# Binding the central helix of ribosomal protein uL10

## The target and its site

The target was the large ribosomal subunit protein uL10 from Clostridia, possibly only one domain of it. In the ribosome, uL10 anchors the flexible stalk that helps recruit translation factors.

Target sequence: MPTREKEIIVEELTDKFSNAKSAVLTDYCGLDVETMTELRAKLREAGVDYKVVKNTLARLAAKKAEYDEVDDYLTGPTAIAFSDEDPVAPAKVLADFAEEHEELEIKAGILQGSLIGQEQLDSLADIPPREELIAQVLRKMKAPVNGLVNALNDPLKSLAHVLNAIKEEKEE

The binder was a minibinder of 67 residues built from three helices.

Starting design: GHHSSDAEIAAGLSDKELKKLLKKFKKFLKLQYKVGMKEAKKRGDKKLMKAVDKYVKKMMIYVKVLQ

Predicted structure:
Amino acid sequence: MPTREKEIIVEELTDKFSNAKSAVLTDYCGLDVETMTELRAKLREAGVDYKVVKNTLARLAAKKAEYDEVDDYLTGPTAIAFSDEDPVAPAKVLADFAEEHEELEIKAGILQGSLIGQEQLDSLADIPPREELIAQVLRKMKAPVNGLVNALNDPLKSLAHVLNAIKEEKEE
Amino acid sequence: GHHSSDAEIAAGLSDKELKKLLKKFKKFLKLQYKVGMKEAKKRGDKKLMKAVDKYVKKMMIYVKVLQ
């Protein structure tokens, strides 16, 4: 039977998981106290709550919040950055900090109820502000071939060259 | 020429209109994944398969941030 103190910690973590628009799991092994203090300050400035957690208690909280998928990432010295307002902020601040501090390892994240990995976290860190993001979605809906061309690399780029050549010859 | 209105449309979207846009965008992304992955597999190009997967996953991040 868990102690009352542990029950309170699990309840608090469960609430953080449930209310978060995003969360980022990190391994802070190797960060000294001064560097950790700097990281906490940068995250606080961005409205991000950074909590060092005991893995066994975090597993219980994540299970209660229906994020069982994070279990594999709750190993070693773990701290979790939670944001309930700006879903981009944890990823952005942590990614920038990790470029200057190799000791910080970004392991995985949660975005709007879904587990996301390192490549998706990198994408999240680069997301533009909301209005620009909506505008980009509208552009991608209007020009679907262009988006797919970049992903496919070559074949549709050749089509773009043909279309451009026709235009230069007065398409009519 | 027709693209000058995207920023104006973005600024004027209601929450309900945004939900409709995102629903359409998700359907569009499913189609892009299906078509792109099918083409990459036909060509036997594993790098292109990964690129299609990465692109669609990135676009789904856009959706989740806006939801």

Every structure and every ranking described here was computed; nothing was measured in the laboratory.

The site was mostly helical. Its centre was the stretch from R130 to K142, where hydrophobic residues (L133, I134, V137, L138, M141) alternated with charged ones (E131, E132, R139, K140). Strand residues L111, S114 and I116 and the loop residues Q112, I127 and P144 also contributed. Binder helix 1 lay near I134, A135 and L138, helix 2 near V137, M141 and P144, and helix 3 reached from L152 to the strand residues.

Each trial edited the working design, and its edits were carried forward only if the result ranked higher.

## Helix 2 against V137, M141 and P144

Trial 1 made the edits L21->W + F28->S, both on helix 2 of the binder. L21 had packed against the target's V137 and L138, and F28 against M141 and P144. The pair ranked lower than the working design. W21 still reached L138 and M141, but S28 kept only a faint contact with P144. A small, polar serine probably offered too little hydrophobic surface there, although the two edits were not separated.

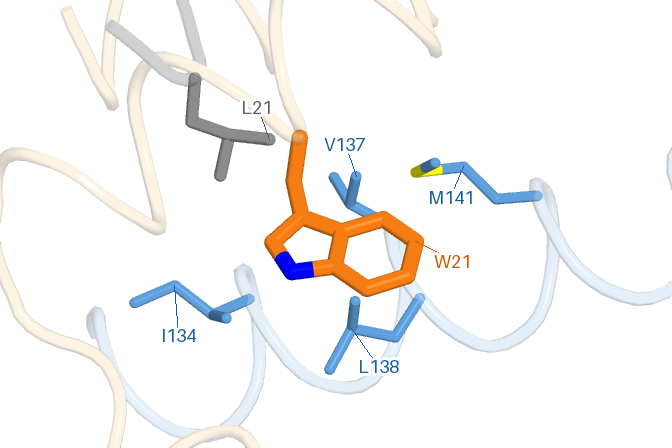
The L21->W edit near target residues I134, V137, L138 and M141, with the old side chain in gray, the new one in orange and the target in blue. Dashes in these pictures mark polar contacts in a single prediction; the description keeps to bonds found in a majority of the models.

Trial 2 combined F25->D on helix 2 with A51->Q + V52->L on helix 3. F25 had packed on V137 and M141; A51 and V52 had only brushed A151, and V52 also L152. The variant was far inferior by the score, and the model no longer placed it reliably on the target, so no new contacts could be read. A likely contributor was the negative charge of D25 facing hydrophobic V137 and M141.

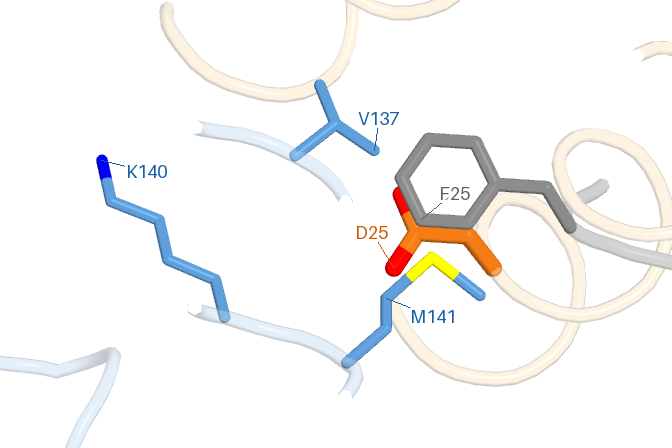
The F25->D edit near target residues V137, K140 and M141.

Trial 3 brought together L13->V in a loop, Q32->M on helix 2 and A51->P on helix 3. The old residues had touched the target lightly: L13 at I134, Q32 at P144 and L148, A51 at A151. This variant strongly underperformed in silico. Yet M32 now packed on P144 and L148, and P51 on A151, while F28 lost M141. The contacts alone do not explain so large a drop; proline, which tends to disrupt helices, is one suspect.

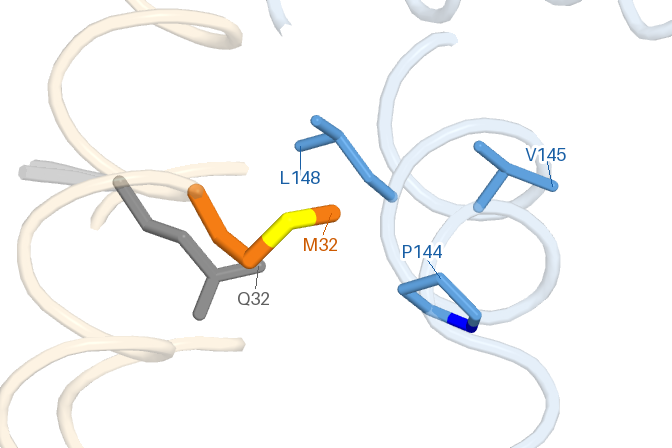
The Q32->M edit near target residues P144, V145 and L148.

## Helix 3 from A51 to its C-terminal end

Trial 4 tested A51->F + K64->T + L66->W, all on helix 3. K64 had packed on L111 and Q112, with a backbone hydrogen bond to Q112 and a side-chain hydrogen bond to S114. L66 had packed on R130, L133 and I134, and A51 had grazed A151. The set was expected to reduce affinity greatly. The binder settled in a shifted position: F51 found no lasting contact, T64 lost the S114 bond, and W66 lost I134. Tryptophan's bulk may have suited position 66 poorly.

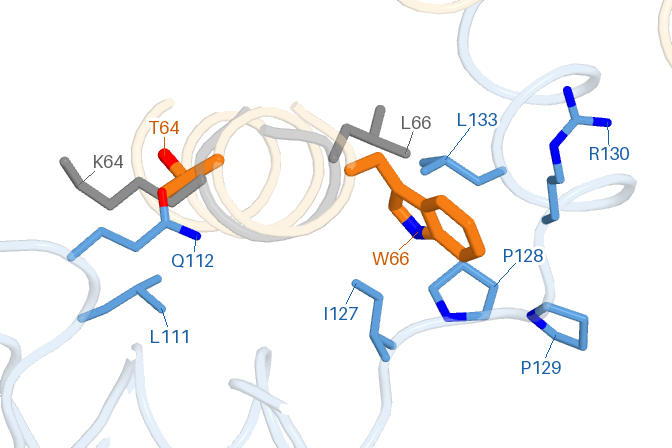
The L66->W and K64->T edits near target residues L111, Q112, I127, P128, P129, R130 and L133.

Trial 5 made F25->R + F28->L on helix 2 and Y62->L on helix 3. F25 and F28 had the contacts already described; Y62 had packed on I127, L133, Q136, V137 and K140 and hydrogen-bonded to Q136. Far lower in rank than the working design, the variant had no dependable placement from which to read contacts. The positive charge of R25 probably sat badly beside V137 and M141, but the other two edits may have mattered as well.

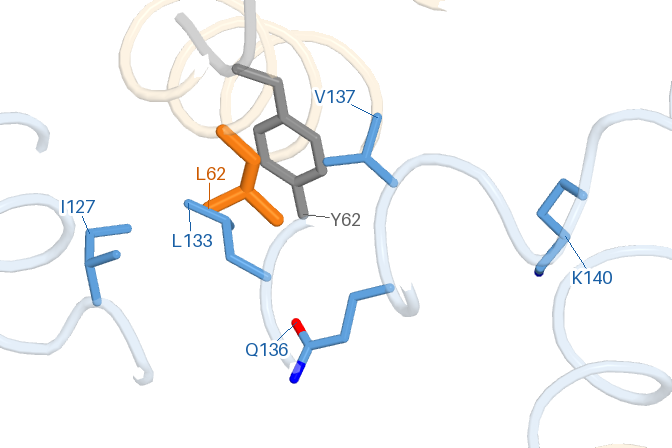
The Y62->L edit near target residues I127, L133, Q136, V137 and K140.

Trial 6 paired K24->R on helix 2 with Y62->M + V65->E on helix 3. K24 had merely grazed M141, Y62 had its broad contact around Q136, and V65 had packed on P87, V88, I127 and L133. In silico, the trio underperformed by a wide margin, again without a trustworthy bound arrangement. E65 would have put a negative charge against a largely hydrophobic patch, a plausible part of the cause.

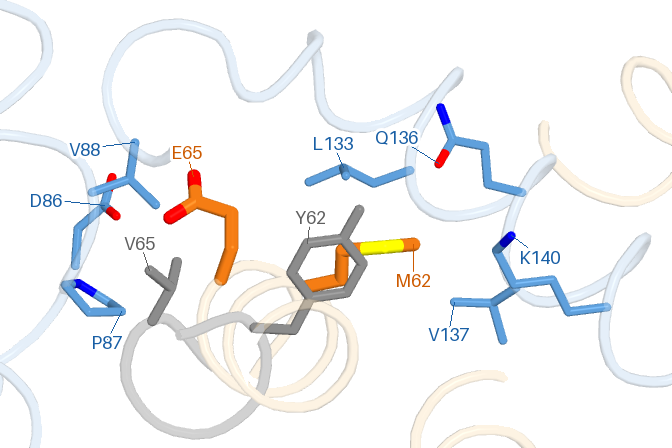
The V65->E and Y62->M edits near target residues D86, P87, V88, L133, Q136, V137 and K140.

Trial 7 made V52->L + K64->R. V52 had touched A151 and L152 lightly, and K64 had held L111, Q112 and S114. The result was level with the working design, which was therefore kept. R64 still packed on L111 and kept its backbone hydrogen bond to Q112, while its side chain bonded to the backbone of L111 instead of to S114. Arginine shares lysine's positive charge, which may be why little changed.

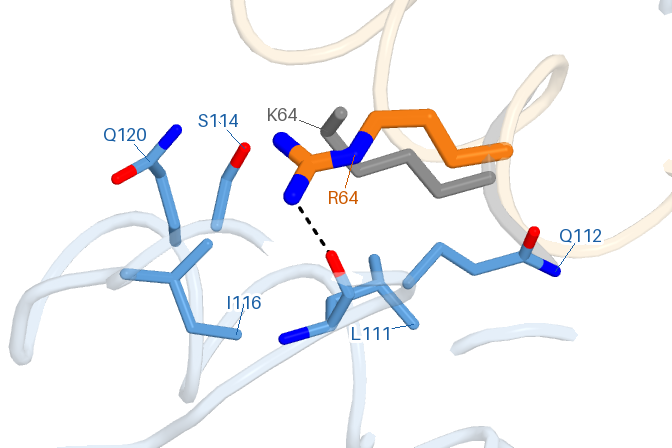
The K64->R edit near target residues L111, Q112, S114, I116 and Q120.

## F25 on helix 2 and the start of helix 1

Trial 8 made F25->E on helix 2 and K54->I on helix 3. F25 had packed on V137 and M141, and K54 had only skimmed E119. The pair ranked far lower. E25 did form a salt bridge with K140 and still packed on K140 and M141, but L21 lost V137, F28 lost M141 and A10 lost A135. One new salt bridge apparently did not make up for the lost hydrophobic packing.

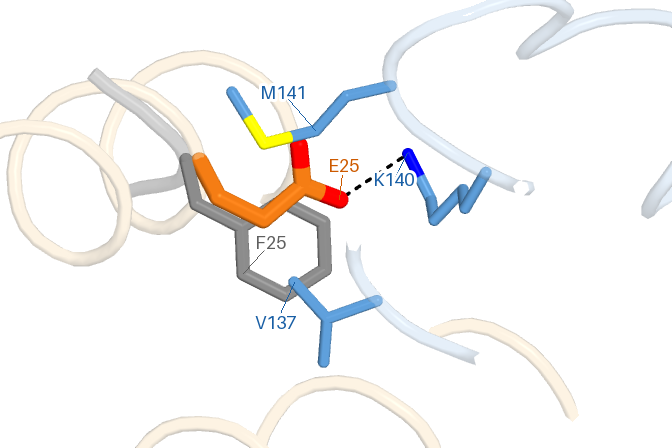
The F25->E edit near target residues V137, K140 and M141.

Trial 9 turned to the N-terminus with H3->S in the leading loop and A7->L on helix 1. H3 had made no lasting contact, and A7 had only grazed A135. The variant was superior by the score, so S3 and L7 entered the working design. L7 now packed on A135, S3 lightly touched R139, A10 gained E131 and A51 gained L152. The larger hydrophobic side chain at position 7 probably helped, though H3->S was not tested apart from it.

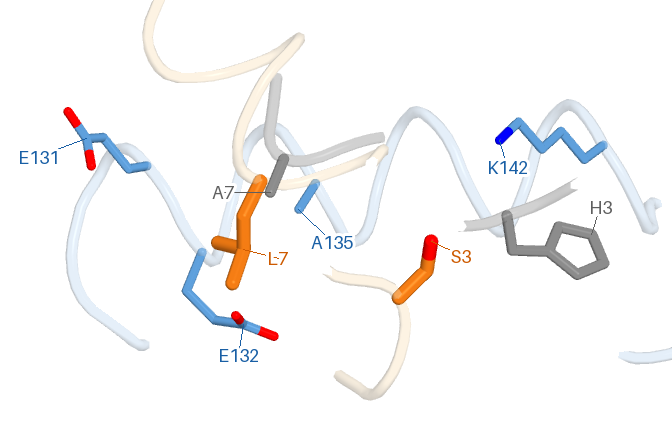
The A7->L and H3->S edits near target residues E131, E132, A135 and K142.

## From L138 to the strand residues

Trial 10 changed I9->L on helix 1, L13->K in the loop and I61->V on helix 3. I9 had packed on L138, L13 had lightly touched I134, and I61 had packed on L111, Q120, L124 and I127. The trio was expected to reduce affinity. L9 kept L138 and K13 gained it, whereas V61 no longer packed on I127. Valine is smaller than isoleucine and may have filled this region less well, but the three edits cannot be told apart.

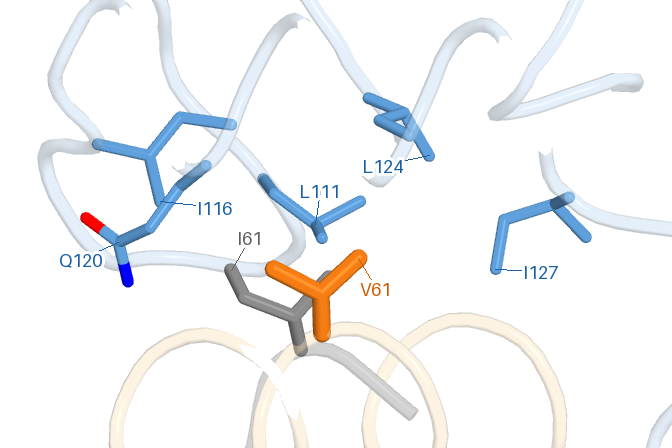
The I61->V edit near target residues L111, I116, Q120, L124 and I127.

Trial 11 joined L21->D on helix 2 to L48->Y + L66->Y on helix 3. L21 had packed on V137 and L138, L48 on L152, and L66 on R130, L133 and I134. By the score the variant was much inferior. Y66 gained P129 and side-chain hydrogen bonds to the backbone of P128 and R130, but lost I134; D21 and Y48 made only faint contacts. A charged aspartate among V137, L138 and M141 was a likely burden.

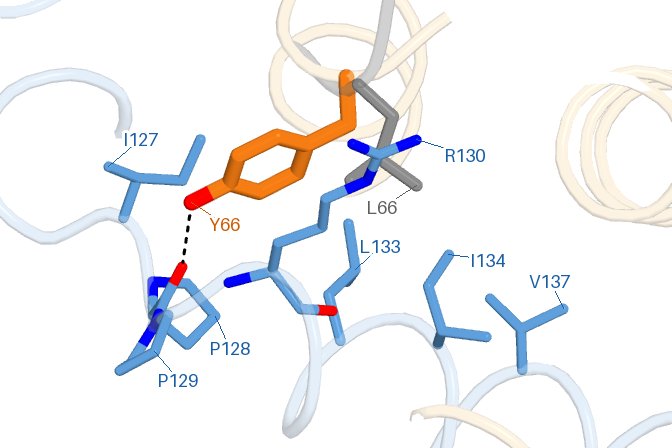
The L66->Y edit near target residues I127, P128, P129, R130, L133, I134 and V137.

Trial 12 comprised Q32->R on helix 2, L66->V on helix 3 and Q67->D in the final loop. Q32's side chain had hydrogen-bonded to the backbone of P144, L66 had packed on R130, L133 and I134, and Q67 had faintly touched Q112. A steep fall in rank followed, and the variant had no reliable predicted placement. Valine's smaller side chain may have covered L133 and I134 less fully, but any of the three edits could have contributed.

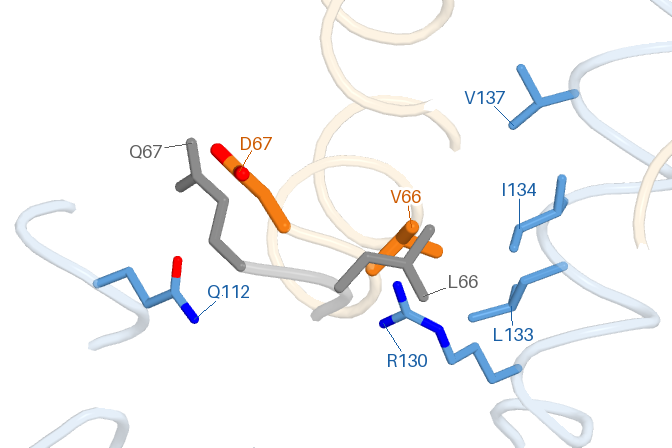
The L66->V and Q67->D edits near target residues Q112, R130, L133, I134 and V137.

Trial 13 made K64->N + Q67->I at the C-terminal end. K64 had held L111, Q112 and S114, and Q67 had lightly touched Q112. The pair underperformed in silico. N64 kept its packing and backbone hydrogen bond but lost S114, and I67 still only skimmed Q112. The whole binder also shifted, with F28 losing P144. The contacts leave the cause open, since R64 had given up the S114 bond without a penalty.

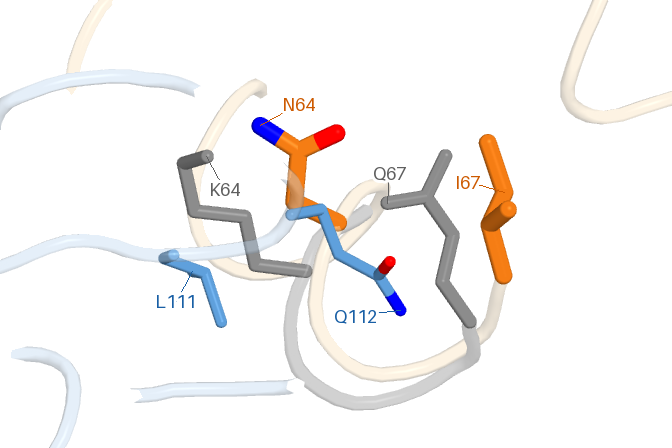
The K64->N and Q67->I edits near target residues L111 and Q112, with the old binder laid onto the new pose.

## Helix 1 beside I134, and M59 beside K140

Trial 14 made A10->L on helix 1 and M59->A + L66->V on helix 3. A10 had packed on E131, I134 and A135, M59 on K140, and L66 on R130, L133 and I134. The set was expected to reduce affinity sharply, and the model gave no dependable arrangement. Leucine at position 10 may have been too large for the space that alanine filled, although the other edits also removed side-chain bulk.

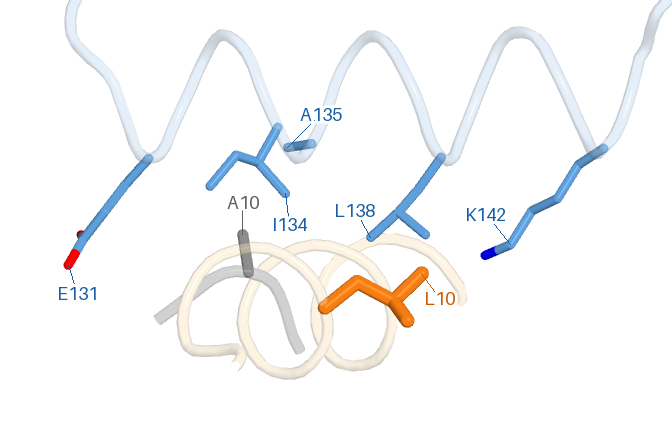
The A10->L edit near target residues E131, I134, A135, L138 and K142, with the variant laid onto the earlier design's pose.

Trial 15 tried H2->F in the leading loop, L18->A on helix 2 and M59->F on helix 3. H2 had faintly touched R139, L18 had packed on I134, and M59 on K140. The variant ranked far lower, with its placement too uncertain to interpret. Alanine at position 18 would have offered I134 much less hydrophobic surface, a possible part of the loss.

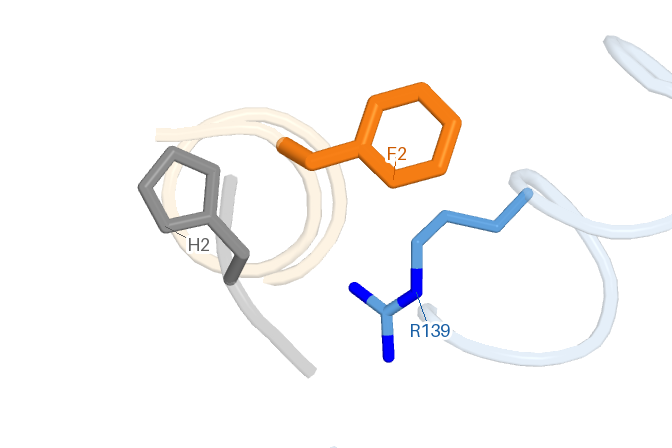
The H2->F edit near target residue R139, with the variant laid onto the earlier design's pose.

## Around Q136, Q112 and K140

Trial 16 made K16->A on helix 2 and Y62->W + K64->L on helix 3. K16 had no lasting contact; Y62 had packed on I127, L133, V137 and K140 and hydrogen-bonded to Q136; K64 had held L111, Q112 and S114. The trio outperformed the working design in silico, and all three edits were carried forward. W62 packed on I127, L133, Q136 and K140, while L64 kept L111 and Q112, including the backbone hydrogen bond. The hydrogen bonds to Q136 and S114 were lost, so added hydrophobic surface may have outweighed them.

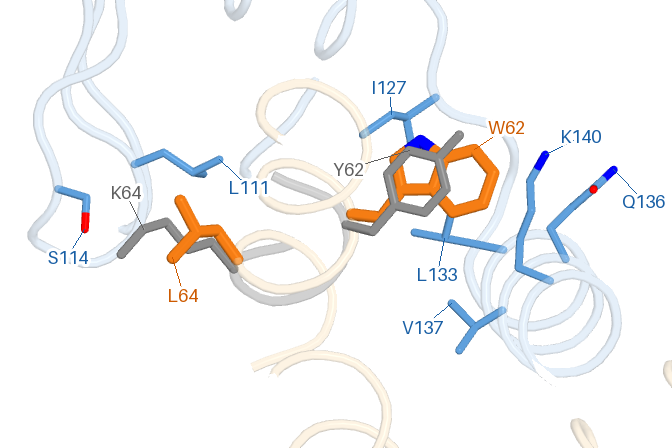
The Y62->W and K64->L edits near target residues L111, S114, I127, L133, Q136, V137 and K140.

Trial 17 made Q32->E on helix 2 and M59->H on helix 3. Q32 had hydrogen-bonded to the backbone of P144, and M59 had packed on K140. The outcome was about even, and the edits were not adopted. E32 exchanged the P144 bond for a salt bridge with K140, H59 still packed on K140, and W62 gave up K140 for V137. These gains and losses may simply have balanced.

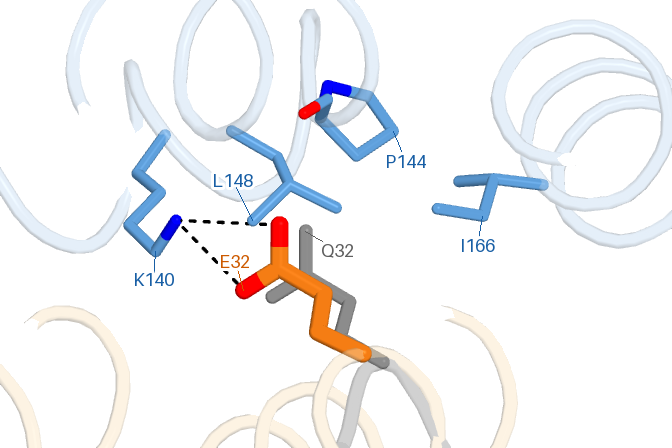
The Q32->E edit near target residues K140, P144, L148 and I166.

The best design overall was therefore the working design from trial 16, carrying H3->S + A7->L + K16->A + Y62->W + K64->L. It ranked higher than the starting design, and its interface was predicted with confidence.

Final design: GHSSSDLEIAAGLSDAELKKLLKKFKKFLKLQYKVGMKEAKKRGDKKLMKAVDKYVKKMMIWVLVLQ

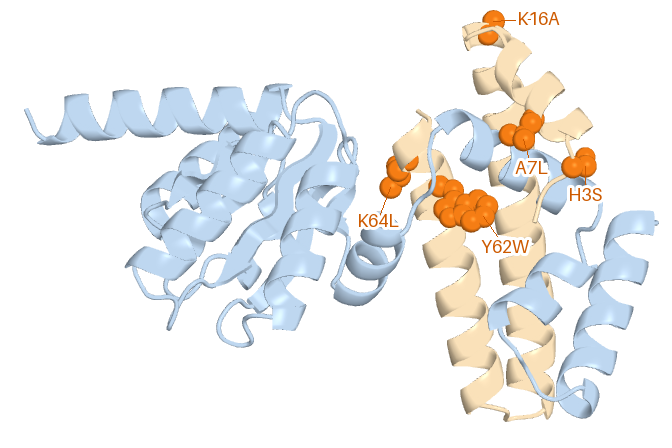
The whole final complex, with the target in pale blue, the binder in pale orange and the side chains that differ from the start as orange spheres.

## What this site wants from a binder

The predictions favor a continuous hydrophobic face with polar contacts at its margins. On helix 2, F25 deserves the most care: D, R and E all came with large losses, even when E25 paired with K140. L21 and F28 are also best kept hydrophobic, and L18 probably so, given its contact with I134.

On helix 3, position 62 favors a large aromatic side chain. Tryptophan appeared in a better design, while leucine and methionine appeared in much worse ones. L66 seems best left as leucine, since W, Y and V all accompanied large losses. V65 and I61 suit their hydrophobic surroundings, and a charge at 65 looks risky. Position 64 is more forgiving: its backbone hydrogen bond to Q112 survived every edit there, and its side chain may be arginine or, more promisingly, leucine.

On helix 1, leucine at position 7 looks useful, whereas A10 is best kept small. A51 is also best left alone, as Q, P and F all appeared in much weaker variants. Charge is better tried at the margins, such as position 32 near K140, where glutamate was tolerated alongside M59->H. Because every trial combined edits, these remain leads to test one at a time, and binding itself remains unproven.